# Substitutions in an antibody Fv against a Phaeodactylibacter transposase family protein

Target, a transposase family protein from Phaeodactylibacter (possibly a single domain): MDYRTITSKRQFKDATSYNKADFLKLLKDYEDTYFDKYGKSYEKYIEENVLEIPKLKTLGDALFFVLFKLKNDMIWGSFGLVFNMSESAAHRNFELFLSLLEETLDKKK

Starting Fv, numbered sequentially along each chain: VH: EVKLVESGGGLVQPGGSRKLSCAASGFTLSNFEMAWVRQAPGKGPEWVAFISLDGSEIYYADTVTGRFTISRENAKNTLYLEMSSLRSEDTAMYYCARLVGVDGFTPLIEYWGQGTSVTVSS VL: DVVMTQTPLSLPVSLGDQASISCRSSQSLLDDDGDIYLHWYLQKPGQSPKLLIYKVSNRVSGVPDRFSGSGSGTDFTLKISRVEAEDLGVYFCSQTLHYPQTFGGGTKLEIK

Predicted starting complex, target first:
């Protein structure tokens, strides 16, 4: 699922609990937290350090993915299906990108 | 050209300590996750320790946890392995390793160092 | 831990021959995404090992197409269609599906 293609304000809020404007503000903080931690953007990290392009190609994709799981509490198999990945991949991606979200929200305190 | 040169090995008595160094050249160390890998005589390689780009995430093999410490000094382009309470089963060639991700989660060893030998013997 | 067993330990060849190296794992390396986490390394004489192939059959950039990997489950094969002098060295298989990551003991490809 690609968050950029969701044009309905209601659908976006139902999927994430955020309106798109607030999501984009959070995304900026998320990207800054990543850069502060790793010294490069997520996209640069993929380009330099990863052999295969991951399913979550940007931090926007990763943030939407995490918020979607938190809002909708679906079982891992169904969640992976929505995002075109295996149950194992969904669990690993969620753990990684939830940790980054927790750090981002802690920094804003 | 990517190069990894380990040093600090040698003969050590059981219970002793050693600090290995790995000098990196041809790349900026801070851009890569790094690891230590060892190979005992007549055996396959064994993963020892992992360290993230900034050093905030560190993992050890169960066989060395509590005895070995991985660290990095990115300003000096150098990786370290401090070893304590050494045992005969720690005898091996030790390699530092530059990692690449397969899919963003699974680290693979992309380049290995030249190796430095550690022998634990009385 | 997953045991990785390579055969043969030594494989003498003439230049131009096809070579075939086997790797067997004590557990399946197939993930639920359909991917198989088996990788191959080459250590040329006097050099450090380098990653050659990841996930059974994917050649790393710069690796010639005479190298091919295959297999499923627990049985894997690396083939070299026409051995060249630069292909000589020790080949290692490795798995990254099961913690901890483990390696085979190596197969030495050498001139008859």
């Amino acid at each position: 699922m690609d968050y950029r293609t969701i044009t309905s304000k209601r659908q976006f809020k139902d999927a994430t609990s955020y309106n798109k404007a607030d999501f984009l503000k959070l995304l900026k903080d998320y990207e800054d937290t990543y850069f502060d931690k790793y010294g490069k953007s997520y996209e640069k990290y993929i380009e330099e350090n990863v052999l295969e392009i991951p399913k979550l190609k940007t931090l926007g994709d990763a943030l939407f993915f995490v918020l979607f799981k938190l809002k909708n509490d679906m079982i891992w198999g169904s969640f992976g299906l929505v995002f075109n990945m295996s149950e194992s991949a969904a669990h690993r991606n969620f753990e990684l990108f939830l940790s980054l979200l927790e750090e981002t929200l802690d920094k804003k305190k | 050209e990517v190069k990894l040169v380990e040093s600090g090995g040698g003969l050590v008595q059981p219970g002793g300590s050693r600090k290995l160094s790995c000098a990196a050249s041809g790349f900026t160390l801070s851009n890569f996750e790094m690891a230590w890998v060892r190979q005992a005589p007549g055996k396959g390689p064994e993963w020892v320790a992992f360290i993230s780009l900034d050093g905030s995430e560190i993992y050890y093999a169960d066989t060395v946890t509590g005895r070995f410490t991985i660290s990095r000094e990115n300003a000096k382009n150098t990786l370290y392995l401090e070893m304590s309470s050494l045992r005969s089963e720690d005898t091996a060639m030790y390699y530092c390793a530059r990692l690449v991700g397969v899919d963003g989660f699974t680290p693979l060893i992309e380049y290995w160092g030249q190796g430095t030998s550690v022998t634990v013997s009385s | 831990d997953v045991v990785m067993t390579q055969t043969p330990l030594s494989l003498p060849v003439s230049l131009g021959d096809q070579a075939s190296i086997s790797c067997r794992s004590s557990q399946s390396l197939l993930d639920d995404d359909g991917d198989i986490y088996l990788h191959w390394y080459l250590q040329k004489p006097g050099q450090s090992p380098k990653l050659l192939i990841y996930k059974v059959s994917n050649r790393v950039s710069g690796v010639p197409d005479r190298f091919s990997g295959s297999g499923s489950g627990t049985d894997f094969t690396l083939k070299i269609s026409r051995v060249e002098a630069e292909d000589l060295g020790v080949y290692f298989c490795s798995q990254t599906l099961h913690y901890p990551q483990t390696f085979g003991g190596g197969t030495k490809l050498e001139i008859k």

All structures and outcomes described here come from computational prediction of the binding interface, not from measurement.

## CDR-H1 and the light-chain loops

Step 1. Against the target, the VH p.Asn31Glu/p.Glu33Met/p.Asp103Tyr form is predicted to perform worse than the starting design, which remains the reference. In the reference, VH Asn31 shares backbone hydrogen bonds with target Lys40 and Asn49, VH Glu33 hydrogen-bonds to target Tyr45, and VH Asp103 only grazes the target. The variant cannot be placed reliably, and no single substitution can be held responsible.

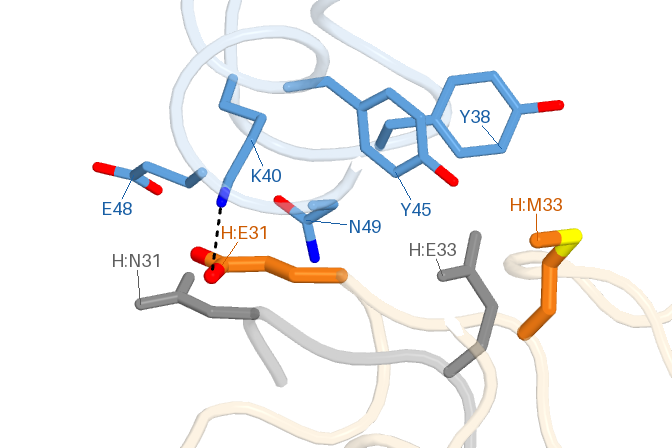
VH p.Asn31Glu/p.Glu33Met near target Lys40, Tyr45 and Asn49, with old side chains in gray, new ones in orange and target residues in blue. The close-ups each come from a single predicted structure, whose polar contacts are dashed; the text goes by what most predictions agree on, which may be fewer bonds.

Step 2. For VL p.Asp31Tyr, the computed verdict is detrimental. This CDR-L1 aspartate forms a salt bridge with target Arg92. A bulky, neutral tyrosine cannot supply the countercharge, which may be why the model finds no convincing binding mode.

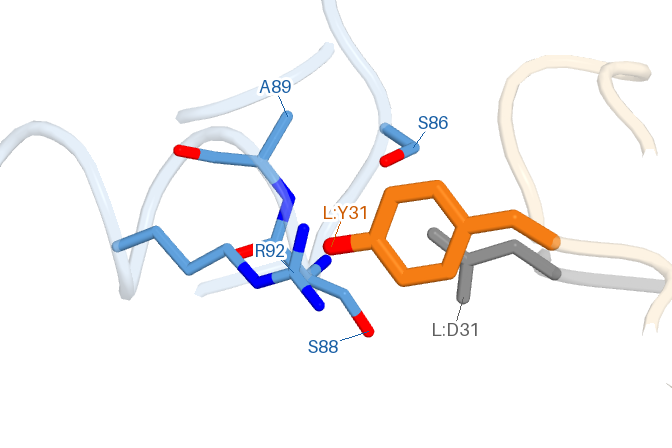
VL p.Asp31Tyr beside target Ser86, Ser88 and Arg92.

Step 3. On this prediction, VH p.Glu33Leu would make binding weaker. The glutamate lies against target Tyr45 and hydrogen-bonds to it, whereas the leucine variant has no dependable placement. A purely hydrophobic side chain seems ill suited to this spot.

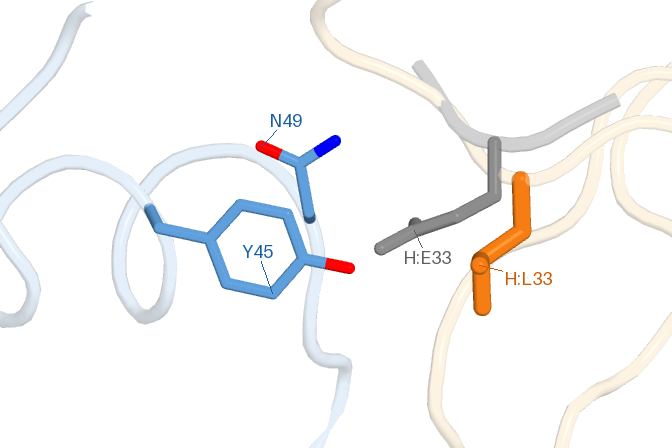
VH p.Glu33Leu with target Tyr45 and Asn49.

Step 4. Applied to the reference, VL p.Asp32Lys is expected to disfavor binding. The aspartate hydrogen-bonds to target Ser86 and Ser88, including the Ser88 backbone, at the start of a helix. Such sites commonly welcome a short, negatively charged acceptor. Lysine is a long, positive donor, which could explain why the complex becomes uncertain.

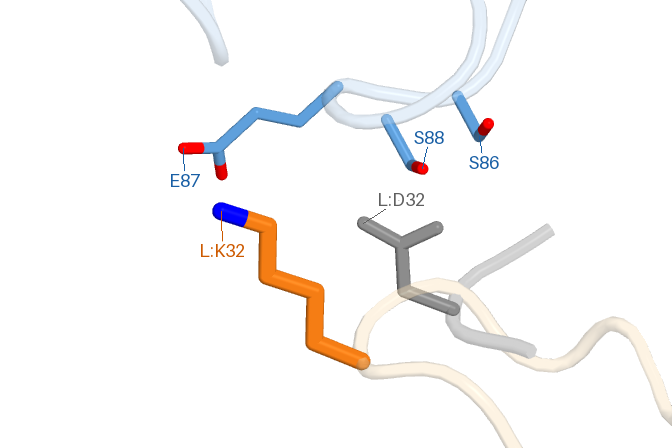
VL p.Asp32Lys next to target Ser86, Glu87 and Ser88.

Step 5. Once VL p.Lys55Arg is made, the modelled interaction is undermined. The CDR-L2 lysine forms a salt bridge with target Glu52, and although arginine keeps the charge, no trustworthy complex emerges. The contacts do not explain this, though the larger guanidinium group may fit poorly.

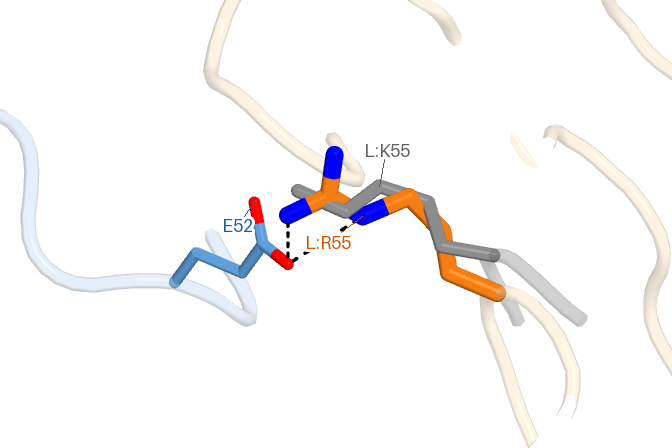
VL p.Lys55Arg and target Glu52.

## Around target Tyr45 and the following loop

Step 6. The form combining VH p.Val100Thr/p.Gly101Ala with VL p.Asp33Trp performs worse than the reference in the prediction. Beforehand, VH Val100 in CDR-H3 rests against target Asn49, Val50 and Leu51, VH Gly101 pairs backbone to backbone with target Asn49 and Leu51, and VL Asp33 touches target Ser86. The variant's position is unresolved. Added polarity at VH 100 or bulk at VL 33 could contribute, but the effects cannot be separated.

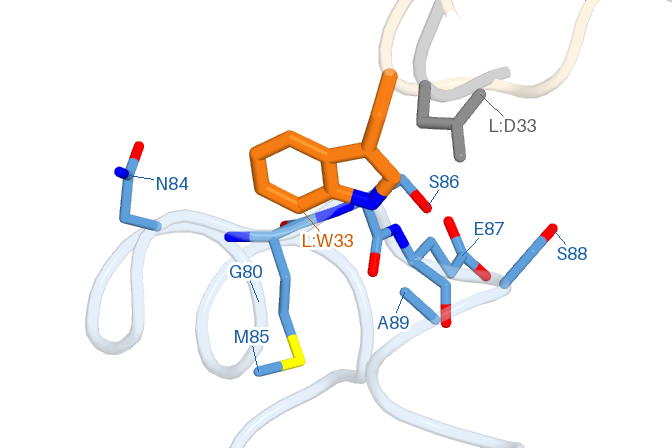
VL p.Asp33Trp, with the variant laid onto the earlier design's pose, near target Ser86, Glu87 and Ser88.

Step 7. VL p.Tyr54Pro is computed to be detrimental. This framework tyrosine lies against target Leu51 and Glu52, and without it the model cannot settle on a complex. Proline removes the broad aromatic face and may also distort the backbone next to VL Lys55.

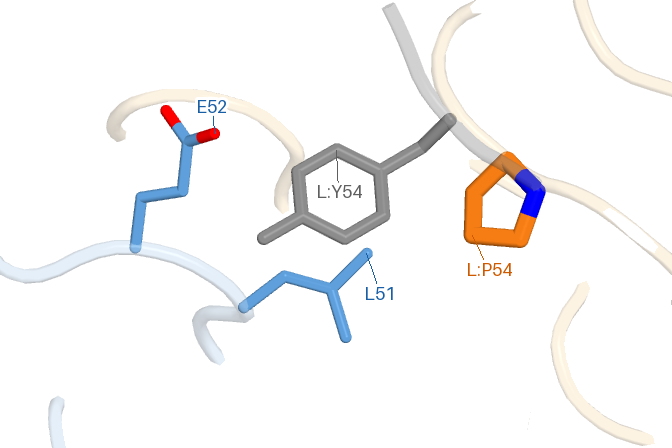
VL p.Tyr54Pro beside target Leu51 and Glu52.

Step 8. On this prediction, VH p.Glu33Asn would leave binding about the same, and it is not carried forward. The shorter asparagine loses the hydrogen bond to target Tyr45 and scarcely reaches it, while VL Asp33 gains a hydrogen bond to target Ser88. Set beside the leucine result, this suggests that polarity matters more at VH 33 than the particular bond.

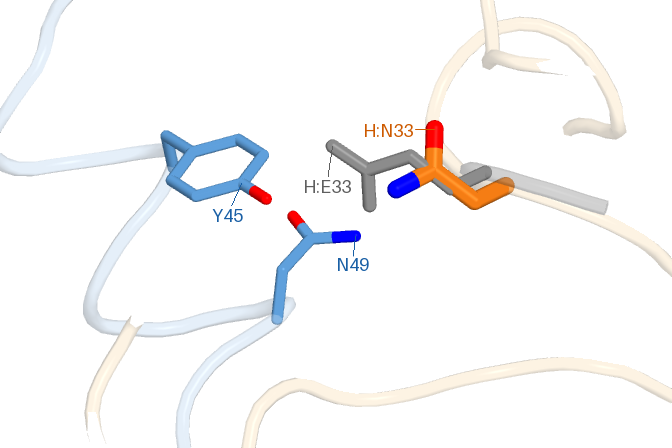
VH p.Glu33Asn with target Tyr45 and Asn49.

Step 9. Applied to the reference, VH p.Gly101Leu is predicted to favor binding, and the variant becomes the new reference. Leucine keeps the backbone hydrogen bonds to target Asn49 and Leu51 and adds side-chain contact with target Tyr45. Covering that aromatic ring probably outweighs the contacts lost nearby: VH Asn31's backbone bond to target Lys40, VH Leu53 with target Tyr45, and VH Val100 with target Val50.

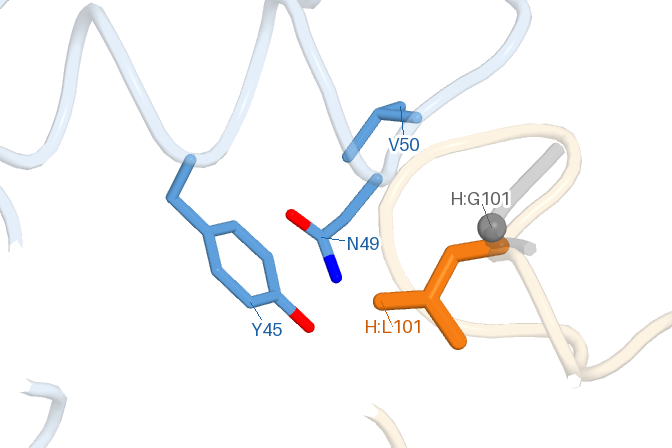
VH p.Gly101Leu among target Tyr45, Asn49 and Val50.

Step 10. Once VH p.Asn31Asp/p.Leu53Met/p.Gly104Leu is made, the modelled interaction is strengthened, and all three substitutions are carried forward. VH Gly104 only brushed target Val50, but leucine nestles among target Tyr42, Pro54, Leu96 and Phe97. In CDR-H2, the flexible VH Met53 keeps leucine's contact with target Tyr38 and also reaches Lys40 and Tyr45. VH Asp31 retains the backbone bond to target Asn49 but no longer leans on Lys40. Filling the hydrophobic pocket is a plausible source of the gain, although no variant isolates it.

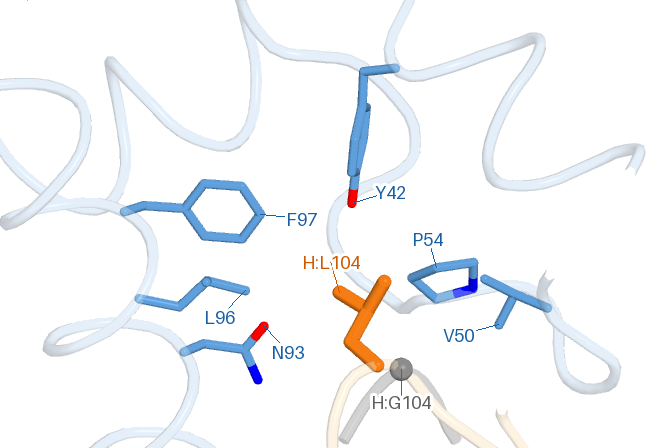
VH p.Gly104Leu with target Tyr42, Pro54, Leu96 and Phe97.

## CDR-L1 and the heavy-chain loops

Step 11. Against the target, the VL p.Leu30Glu form is predicted to perform on a par with the reference and is not retained. Neither side chain makes lasting contact with the target, which probably explains the indifference. A salt bridge between VH Glu57 and target Lys37 disappears at little apparent cost.

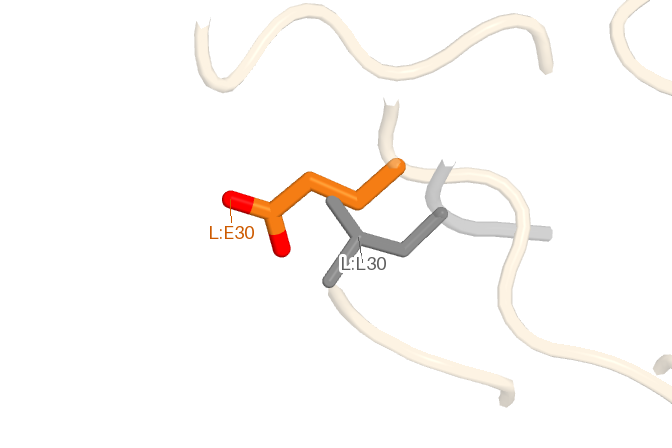
VL p.Leu30Glu, with no target residue close enough to be drawn.

Step 12. For VH p.Phe105Gly, the computed verdict is strongly detrimental. The phenylalanine lies along a target helix, against Arg92, Asn93 and Leu96, and glycine keeps none of these contacts. The light chain also suffers: VL Asp33 loses its bonds to target Ser86 and Arg92, and VL Asp35 comes close to the like-charged target Glu52. The ring appears both to cover the helix and to steady the wider interface.

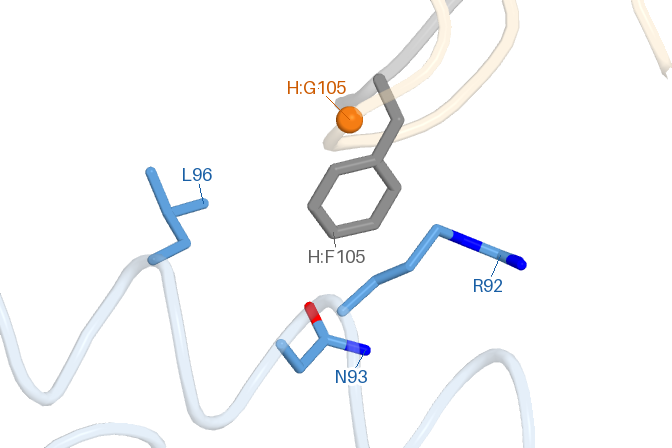
VH p.Phe105Gly facing target Arg92, Asn93 and Leu96.

Step 13. On this prediction, VH p.Phe32Asn/p.Asp103Leu/p.Leu104Lys would make binding much weaker. In the reference, VH Phe32 skims target Glu48 and Asn49, VH Asp103 sits near the like-charged target Glu52, and VH Leu104 fills the hydrophobic pocket. No credible arrangement is found for the variant. Burying a lysine charge in that pocket is likely costly, but the other substitutions may share the blame.

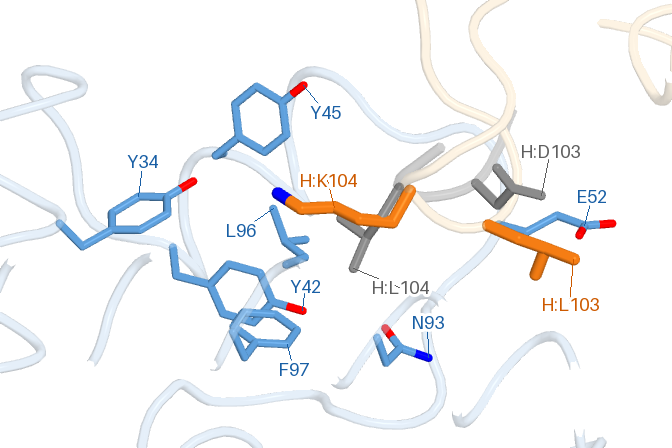
VH p.Asp103Leu/p.Leu104Lys near target Tyr42, Glu52, Leu96 and Phe97.

Step 14. Applied to the reference, VH p.Glu33Lys is roughly binding-neutral in the model and is not kept. The hydrogen bond to target Tyr45 gives way to a glancing contact, and VH Met53 loses touch with target Tyr38 and Lys40. Since glutamate, asparagine and lysine are all tolerated but leucine is not, VH 33 seems to need polarity rather than a specific charge.

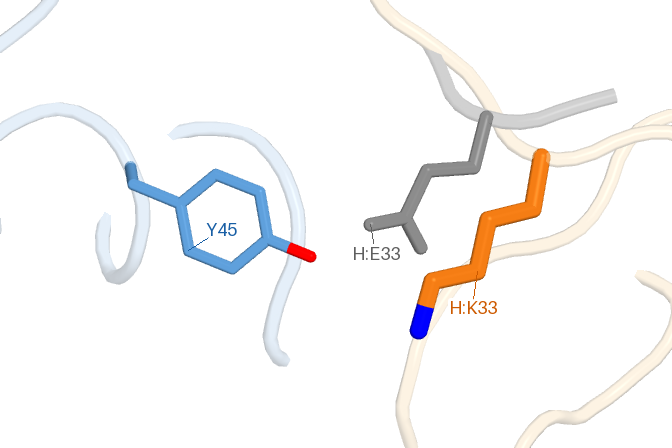
VH p.Glu33Lys beside target Tyr45.

Step 15. Once VH p.Met53Leu/p.Leu101Pro/p.Asp103Ile is made, the predicted interaction is severely undermined. The variant has no reliable binding mode, so it is unclear what becomes of VH Met53's contacts with target Tyr38, Lys40 and Tyr45, or whether removing the charge near target Glu52 helps. Proline lacks an amide hydrogen and would be expected to disrupt the backbone pairing of VH 101 with target Asn49 and Leu51. It is a likely culprit, though untested alone.

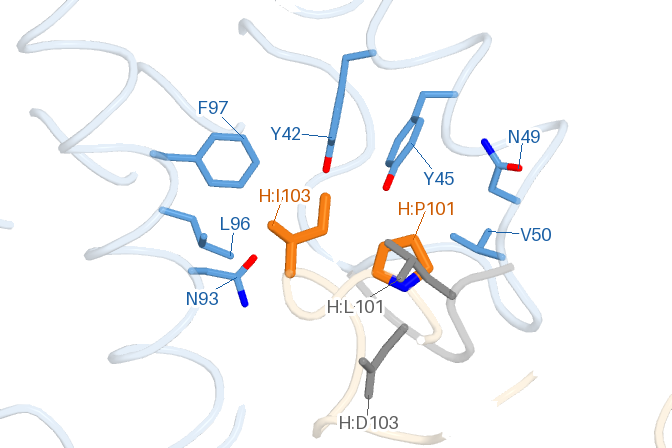
VH p.Leu101Pro/p.Asp103Ile near target Tyr42, Tyr45, Asn49 and Val50.

## The VL side of the interface

Step 16. The VL p.Val60Leu/p.Gln101Tyr form is predicted to perform better than the reference and replaces it. Neither position, in CDR-L2 and CDR-L3 respectively, holds a steady contact with the target before or after. Elsewhere, VL Asp32 gains a hydrogen bond to the backbone of target Ser88 and VH Asp31 gains contact with target Lys40, while VH Met53 loses Lys40 and VH Leu101 loses target Val50. These shifts do not clearly explain the gain, which may be indirect and cannot be credited to either substitution.

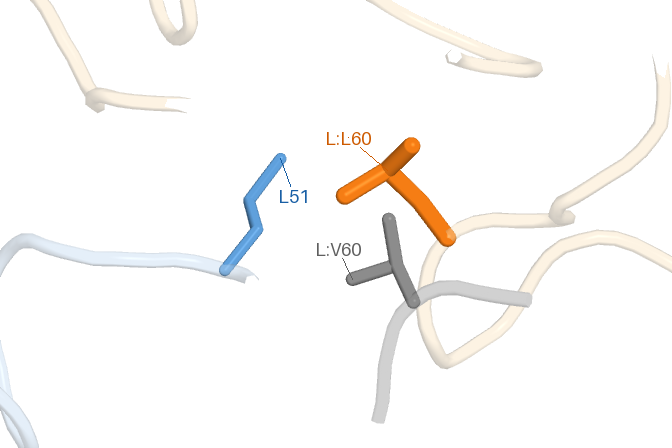
VL p.Val60Leu with target Leu51.

Step 17. VL p.Asp33Tyr/p.Tyr54Asp is computed to be detrimental, and the reference stands. VL Tyr33 trades the hydrogen bond to target Ser86 for contact with Glu87 and Ser88, and VL Asp32 loses its bond to the Ser88 backbone. VL Asp54 gives up the aromatic contact with target Leu51 and Glu52 and puts a negative charge beside that glutamate. Repulsion is a reasonable explanation, although the two substitutions are not separated.

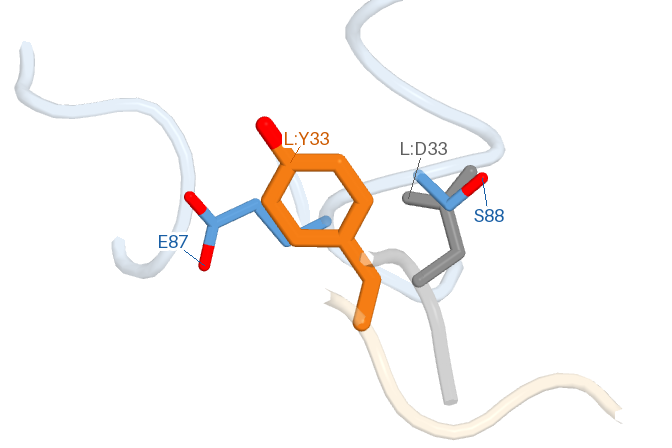
VL p.Asp33Tyr, with the old binder laid onto the new pose, beside target Glu87 and Ser88.

## The complex as a whole

The best design is that of step 16, carrying VH p.Asn31Asp/p.Leu53Met/p.Gly101Leu/p.Gly104Leu and VL p.Val60Leu/p.Gln101Tyr. It is predicted to bind far better than the starting Fv, and its interface is modelled with confidence.

Final Fv: VH: EVKLVESGGGLVQPGGSRKLSCAASGFTLSDFEMAWVRQAPGKGPEWVAFISMDGSEIYYADTVTGRFTISRENAKNTLYLEMSSLRSEDTAMYYCARLVLVDLFTPLIEYWGQGTSVTVSS VL: DVVMTQTPLSLPVSLGDQASISCRSSQSLLDDDGDIYLHWYLQKPGQSPKLLIYKVSNRLSGVPDRFSGSGSGTDFTLKISRVEAEDLGVYFCSQTLHYPYTFGGGTKLEIK

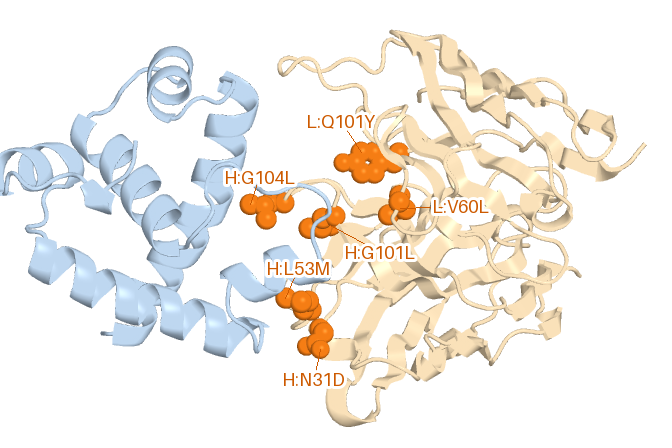
The whole final complex, with the target in pale blue, the binder in pale orange and the side chains that differ from the start as orange spheres.

The predictions favor an interface built around CDR-H3. VH 100–102 runs along target residues 49–52, with backbone hydrogen bonds from VH 101 and 102, and a leucine at VH 101 also covers target Tyr45. Beyond it, the favored designs place leucine at VH 104, in the pocket of target Tyr42, Pro54, Leu96 and Phe97, and phenylalanine at VH 105, against target Arg92, Asn93 and Leu96. VH Met53 adds hydrophobic contact with target Tyr38 and Tyr45, while VH 33 does best with a polar side chain.

On the light chain, the predictions favor an aromatic residue at VL 54 and lysine at VL 55, facing target Leu51 and Glu52. They also favor keeping the aspartates at VL 31–33 near target Ser86, Ser88 and Arg92, although the original VL Asp31 salt bridge is not among the final contacts.

Individually, the predictions disfavor glycine at VH 105, leucine at VH 33, tyrosine at VL 31, lysine at VL 32, proline at VL 54 and even arginine at VL 55. On the weaker evidence of combined substitutions, they also argue against proline at VH 101, a charge at VH 104, large hydrophobic residues at VH 103, aromatic residues at VL 33 and an acid at VL 54.